Mutating a nanobody against a mycobacterial MarR-type protein

Target, an HTH marR-type domain-containing protein from Mycobacterium (possibly just one domain of it): MGFLLAQLGHHAASLFAEQMATIELSLTQAGILRAIAAMPGSSQHALGAYLGVLPGRLVAHVDELEERGYVERRRNPGDRRLHALYLTDAGKKLMRKLSGLTRQHETQFTAGLAPEECGALRDLLVTVARHRGLRPHAHNGYGAPHVAIAAG

Starting binder, a nanobody (VHH): QVQLVESGGGLVQAGGSLRLSCAVSGRISLVDIVGWFRQAPGKEREFVAGIYWETGSTYVADSAKGRFTISRDNAKNSVYLQMDSLKPEDTALYYCAAGNLFWSPLGDEEGDYHYWGQGTQVTVSS

Computed backbone of the complex, before any changes:
Amino acid sequence: MGFLLAQLGHHAASLFAEQMATIELSLTQAGILRAIAAMPGSSQHALGAYLGVLPGRLVAHVDELEERGYVERRRNPGDRRLHALYLTDAGKKLMRKLSGLTRQHETQFTAGLAPEECGALRDLLVTVARHRGLRPHAHNGYGAPHVAIAAG
Amino acid sequence: QVQLVESGGGLVQAGGSLRLSCAVSGRISLVDIVGWFRQAPGKEREFVAGIYWETGSTYVADSAKGRFTISRDNAKNSVYLQMDSLKPEDTALYYCAAGNLFWSPLGDEEGDYHYWGQGTQVTVSS
């Protein structure tokens, strides 16, 4: 099972990355946008810890997403050196486009399965992922996404 | 296998309030988001409000902002939709739905949800 999961994971990530390129997003940036959506008002430090992304890489990605109008920084009232991160209206529209691409990717990737089999597979994968402490927005392509958080 | 059961619907006068409940049971570990959708007669089902299970963050549709509040009771595995200042256009069948967020970005579209309740009717009279 382990080799098959690794092969499927790499293949799925490669196909999805091709789709993300059509909207000029990397897998890392898609993960950042999803994490901001799930934790609006998070600092860059909290976001980096959640995603397992190195601080320098995270700053560059957030700067780019803000420049493109998808993310905004608001001043944190409790700590002026910390900014709270939020999706803009444009960022929310981009995330809906991502949702459509995600559904297309899933459909293409699982085309050999009946709908009920897709549902069962999703549920089993979520069960294993939660047992392993994986976060929904993290990928192996980010280095050590959840390991630093789970290893505690 | 996640089961969702809505309750708390009914008839209410315009300007009134209702609180909808959604009891979530089965394999709760499969649930990352819970949302409310509604469908008025002859219209498409639309998103109303949602909550991220892990973070407690909420989304509320523009039509419901300032009037509807979604919340969760962890002890009861229940999600609530508090609806205040109800209008006749809020009349609809209200559905509770649950999903996981493996690549789902916002949780504000039907395709983000994998389990659905049977719905509870809300009728707002003038």

The site is largely helical and rich in arginine. The binder's CDR1 lies against target D123, V126, T127 and R130, and CDR2 against target A37 to P40. The long CDR3 reaches target R34, the helix running from K92 to R103, R122 and the loop around P136. Numbering is sequential along each chain and follows no antibody scheme.

All structures and binding effects here, however plausible, are computed predictions and have not been measured. Mutations are always in the binder, and each variant is built on and compared with the incumbent, the best design so far.

1. H114N replaces a CDR3 histidine that rests against target R122. Introducing it lowers the predicted affinity. The variant has no reliable modelled pose, so its new contacts cannot be read. Asparagine may be a poorer partner than a flat imidazole ring for the arginine side chain.

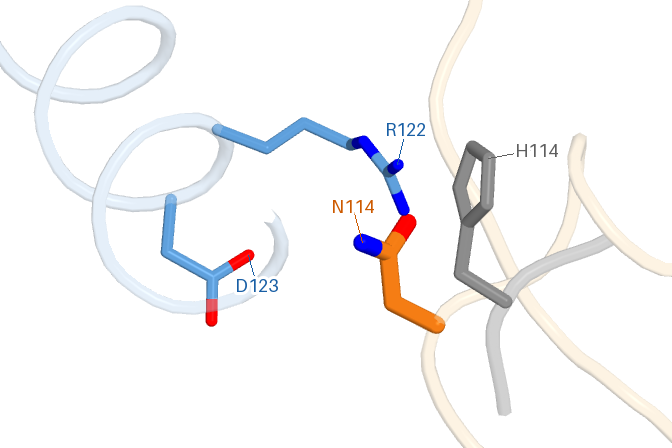
H114N beside target R122 and D123, with the old side chain in gray, the new one in orange and target residues in blue. Here and below, any dashes link polar atoms that lie close in one sampled model; the text counts only contacts that most of the models share.

2. W103Y changes a CDR3 tryptophan that lies against target T102 and H139. Predicted binding holds at about the same level, and the incumbent stays. The tyrosine sits against target E106, R122 and V126 instead, while binder F102 picks up target R130. One set of contacts seems to be traded for another of similar worth, suggesting that the indole is not specifically needed here.

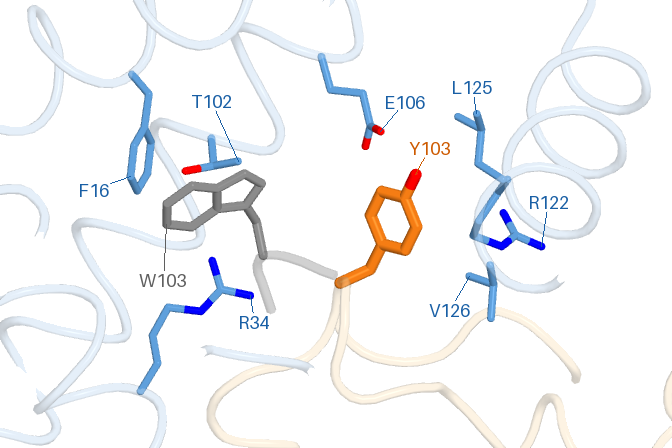
W103Y with nearby target residues, including T102, E106, R122 and V126.

3. L101I alters a CDR3 leucine that touches target P136 and hydrogen-bonds through its backbone to target R34. The modelled complex seems about as tightly bound, so the leucine is kept. Isoleucine gives up those contacts and leans on target H137. The two side chains are equal in size and similarly hydrophobic, which may be why either serves beside this target loop.

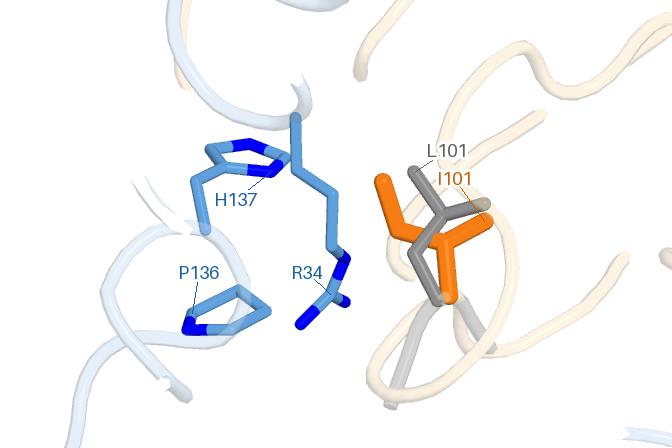
L101I with target R34, P136 and H137.

4. S104E is made at a CDR3 serine whose backbone hydrogen-bonds to target R34. The predicted outcome is a decline in binding. No convincing arrangement of the complex emerges, so contacts cannot explain the result. An arginine nearby is apparently not enough to make an acidic side chain useful.

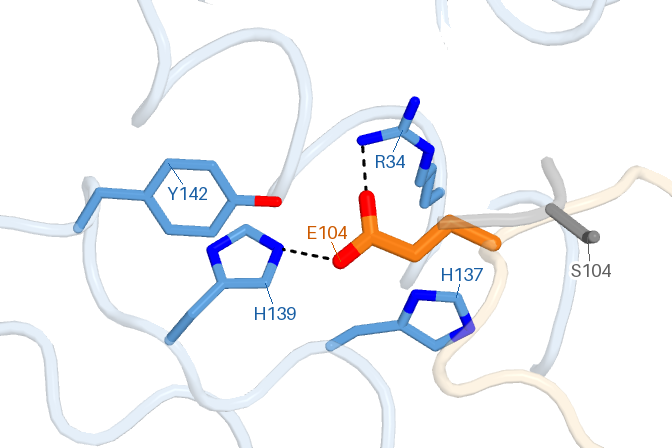
S104E with target R34, H137, H139 and Y142.

5. F102W enlarges a CDR3 phenylalanine that only grazes target P136. With it in place, predicted binding rises, and this variant becomes the incumbent. The tryptophan lies against target V126, A129, L134, R135 and P136, and its backbone hydrogen-bonds to target R34. The larger ring system probably spans the gap between helix and loop, covering nonpolar surface that phenylalanine leaves open.

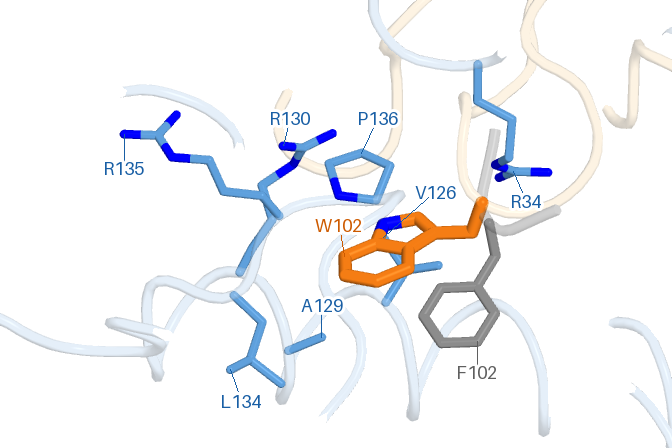
F102W among target R34, V126, A129, R130 and the loop from L134 to P136.

6. D32T+Y52T+G111K+D112V spans all three CDRs. Binder D32 forms a salt bridge with target R130, and binder Y52 rests on target A38. Binder G111 brushes target R103, with which binder D112 forms a salt bridge. The variant is predicted to be a far poorer binder than the incumbent and cannot be placed on the target with confidence. Removing carboxylates and adding a lysine opposite arginines is a plausible cause, but the loss of the tyrosine ring may also count, and these effects cannot be separated.

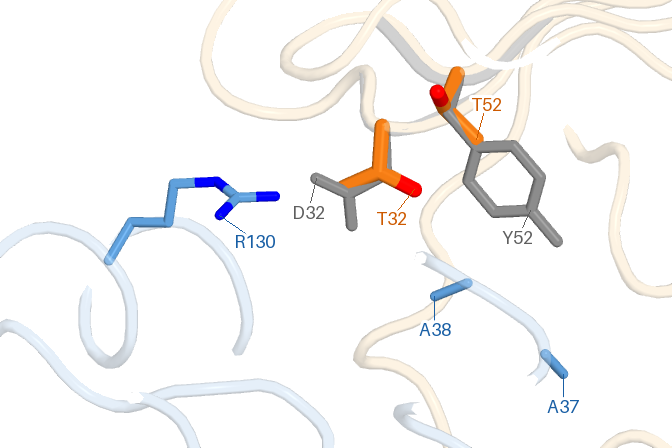
Y52T and D32T near target A37, A38 and R130, with the variant laid onto the earlier design's pose.

7. S104W changes the serine that, in the current incumbent, hydrogen-bonds to target S99. Introducing it raises the predicted affinity, and it is carried forward alongside F102W. The indole settles among target F16, A30, R34, L98 and T102. Binder W103 shifts from target R122 to target R103, and binder P105 loosens its contact with target R34. The likely gain is the filling of a largely hydrophobic pocket that serine is too small to occupy.

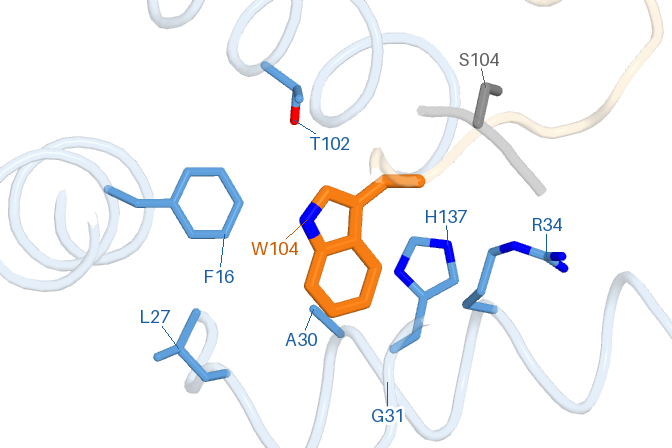
S104W among target F16, L27, A30, G31, R34, T102 and H137.

8. L30S+E54R+L106F+H114K again touches every CDR. Binder L30 lies against target D123 and V126, and binder E54 has only glancing contact with target Y50. Binder L106 rests along target K92, M95 and R96, and binder H114 against target R122. Predicted binding worsens sharply, with no dependable pose, and the variant is dropped. Added positive charge on a basic site, lost nonpolar contact at binder position 30 and extra bulk at 106 could each contribute, but none is isolated.

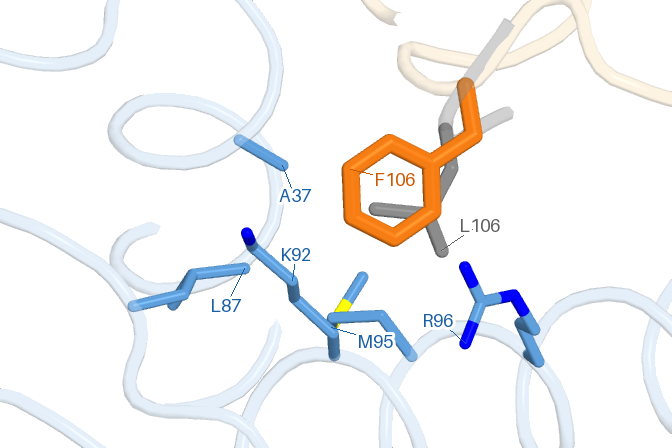
L106F with target A37, L87, K92, M95 and R96.

9. L101W+W104M+L106I+Y115K stays within CDR3. Binder L101 now contacts target R34, P136 and H137, and binder W104 fills its pocket. Binder L106 lies along target K92, M95 and R96, while binder Y115 hydrogen-bonds to target D123. The modelled complex seems far more loosely bound, and the incumbent stands. In the binder, W101 finds no lasting partner, M104 only skims target R34 and M95, I106 keeps just target M95, and K115 scarcely reaches target D123. Contact thins at every mutated position, so the loss is probably shared.

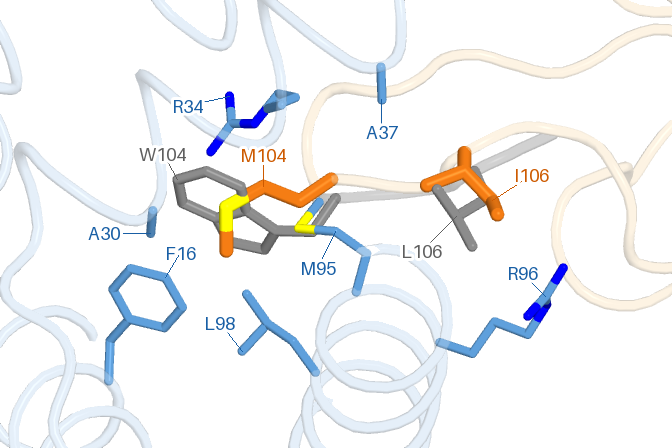
W104M and L106I with target F16, A30, R34, A37, M95, R96 and L98.

10. N100S+L101E+E109R+G111N also falls in CDR3. Binder N100 lightly touches target R122 and V126, and binder L101 sits against target R34, P136 and H137. Binder E109 forms a salt bridge with target R103, which binder G111 grazes. The predicted outcome is a steep decline, and nothing is kept. Binder E101 ends up near the like-charged target E106, binder R109 has no stable contact, and binder S100 remains marginal. Binder N111 gains a backbone hydrogen bond to target R103, but binder D32 trades its salt bridge with target R130 for a hydrogen bond to target H137. Poorer charge matching probably outweighs the new bonds.

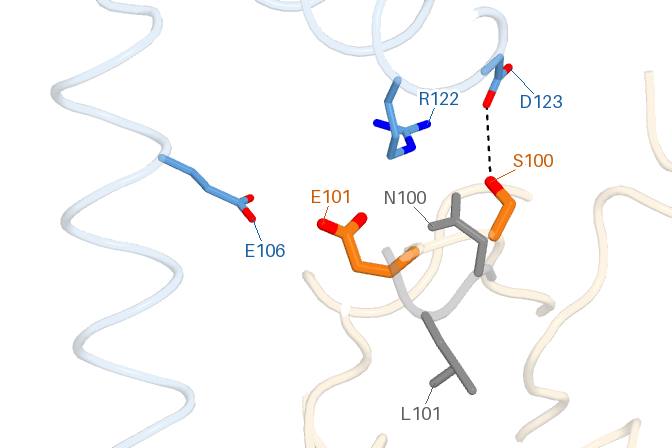
L101E and N100S near target E106, R122 and D123, with the old binder laid onto the new pose.

11. W104D replaces the tryptophan lodged among target F16, A30, R34, L98 and T102. With it in place, predicted binding falls, so the tryptophan stays. The aspartate hydrogen-bonds to target S99 and forms a salt bridge with target R103, and binder E109 gains a salt bridge with target R96. However, the pocket contacts are gone, and CDR2 loses contacts with target A37 and A38. Even well-paired polar groups seem unable to make up for the buried ring.

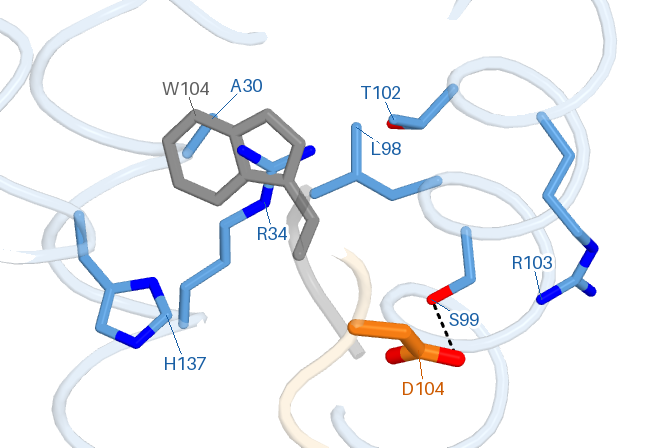
W104D with target A30, R34, L98, S99, T102, R103 and H137.

12. Y52L+W102S+W103T+W104L removes aromatic side chains. Binder Y52 rests on target A37 and A38, and binder W102 spans target V126 to P136. Binder W103 lies against target T102 and R103, and binder W104 occupies its pocket. The variant is predicted to bind less well than the incumbent and is set aside. Binder L52 and S102 make only faint contact, binder T103 keeps target T102, and binder L104 keeps only target R34. Binder H114 gains a hydrogen bond to target R122. The result fits the earlier single mutations favoring tryptophan at 102 and 104, though it cannot apportion the loss.

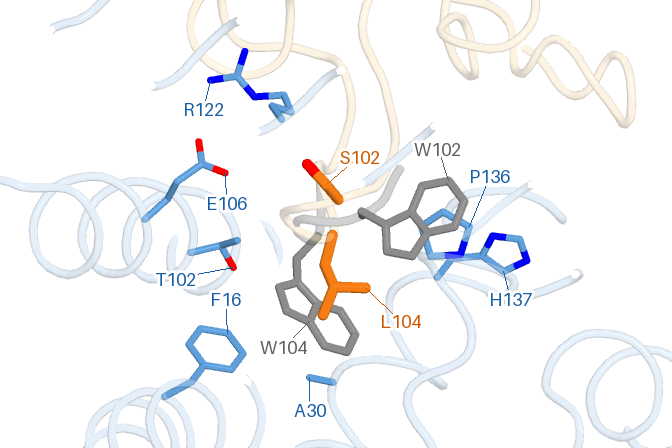
W104L and W102S with target F16, A30, T102, E106, R122, P136 and H137.

13. G99A+W103G+P105G+D108E reworks CDR3. Binder G99 has no persistent target contact, and binder W103 lies against target T102 and R103. Binder P105 just brushes target R34 and S99, and binder D108 forms a salt bridge with target R96. Introducing the set raises the predicted affinity, and all of it passes into the new incumbent. The backbone of binder G103 hydrogen-bonds to target R34 and H137, and that of binder G105 to target R34. Binder E108 keeps the salt bridge, binder A99 stays out of contact, and binder N100 closes on target V126, while CDR2 gives up several contacts. Glycines flanking binder W104 may let the main chain approach the target more closely, but no single mutation can be credited from this variant.

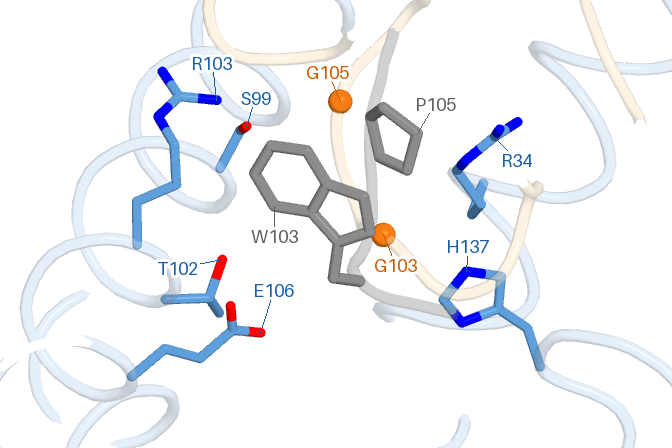
W103G and P105G with target R34, S99, T102, R103, E106 and H137.

14. S29T adds a methyl group to a CDR1 serine whose backbone hydrogen-bonds to target R130. Predicted binding holds roughly steady, and the serine is retained. Threonine makes the same bond, and binder G105 gains a backbone hydrogen bond to target S99. Because the contact at position 29 runs through the main chain, a small side-chain change probably matters little.

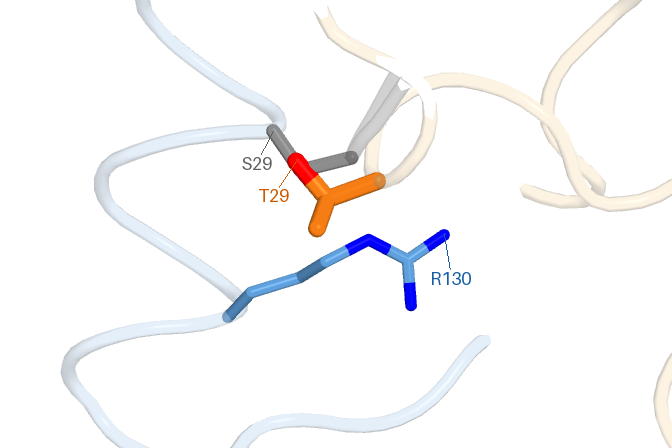
S29T beside target R130.

15. G103Y puts a ring on the glycine whose backbone hydrogen-bonds to target R34 and H137. The modelled complex seems more loosely bound, so the glycine remains. Tyrosine keeps the bond to target R34 but loses that to target H137, and binder L101 and W104 also lose their contacts with that histidine. Since tyrosine and tryptophan perform alike in variant 2, bulk at this position may be what keeps the loop from closing on target H137.

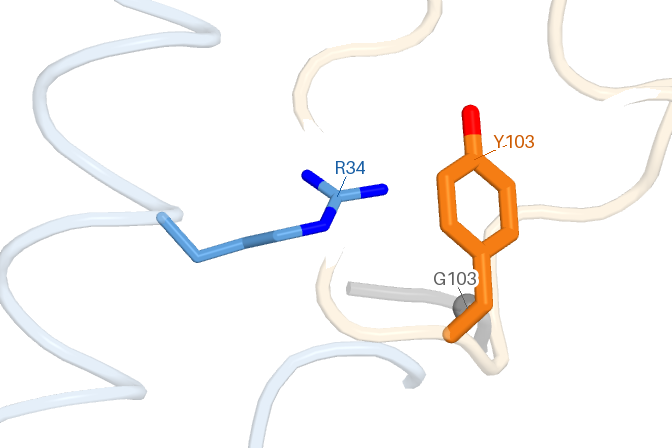
G103Y beside target R34.

The best design overall is variant 13, which carries G99A+F102W+W103G+S104W+P105G+D108E. It is predicted to bind far better than the starting nanobody, and its interface is modelled with confidence.

Final binder: QVQLVESGGGLVQAGGSLRLSCAVSGRISLVDIVGWFRQAPGKEREFVAGIYWETGSTYVADSAKGRFTISRDNAKNSVYLQMDSLKPEDTALYYCAAANLWGWGLGEEEGDYHYWGQGTQVTVSS

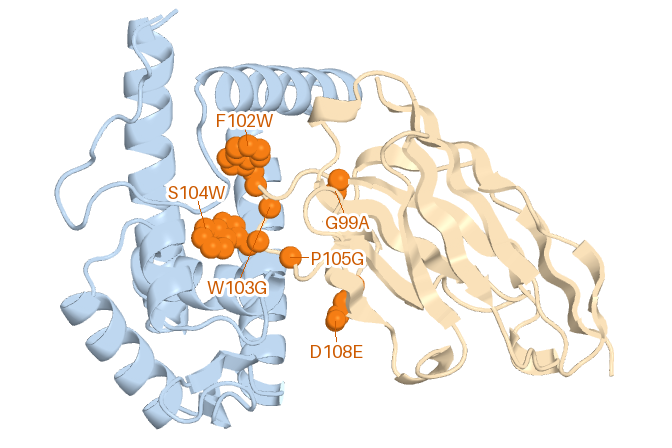
The whole final complex, with the target in pale blue, the binder in pale orange and side chains that differ from the start as orange spheres.

Against this target, the predictions favor a CDR3 anchored by large aromatic side chains at binder positions 102 and 104. Binder W102 covers target V126, A129, R130, R135 and P136, while binder W104 fills the pocket lined by target F16, L27, A30, G31, R34, L98, T102 and H137. Each is supported by a single mutation. Glycine is preferred to tyrosine between them, and with binder G105 it brings backbone hydrogen bonds to target R34, as well as its own to target H137. Position 101 accepts leucine or isoleucine, and position 29 serine or threonine.

Around this core, the favored design sets acidic side chains against target arginines: binder D32 with R130, E108 with R96, and E109 and D112 with R103. It also keeps binder L30 and L106 against the helices, binder H114 on target R122 and binder Y115 bonded to target D123. Apart from H114, these are tested only in combination, so their individual worth is less certain. The predictions argue against acidic residues at 104, a small side chain at 102, a bulky ring at 103 and asparagine at 114. More tentatively, they disfavor stripping carboxylates from the binder or adding positive charge opposite this basic surface.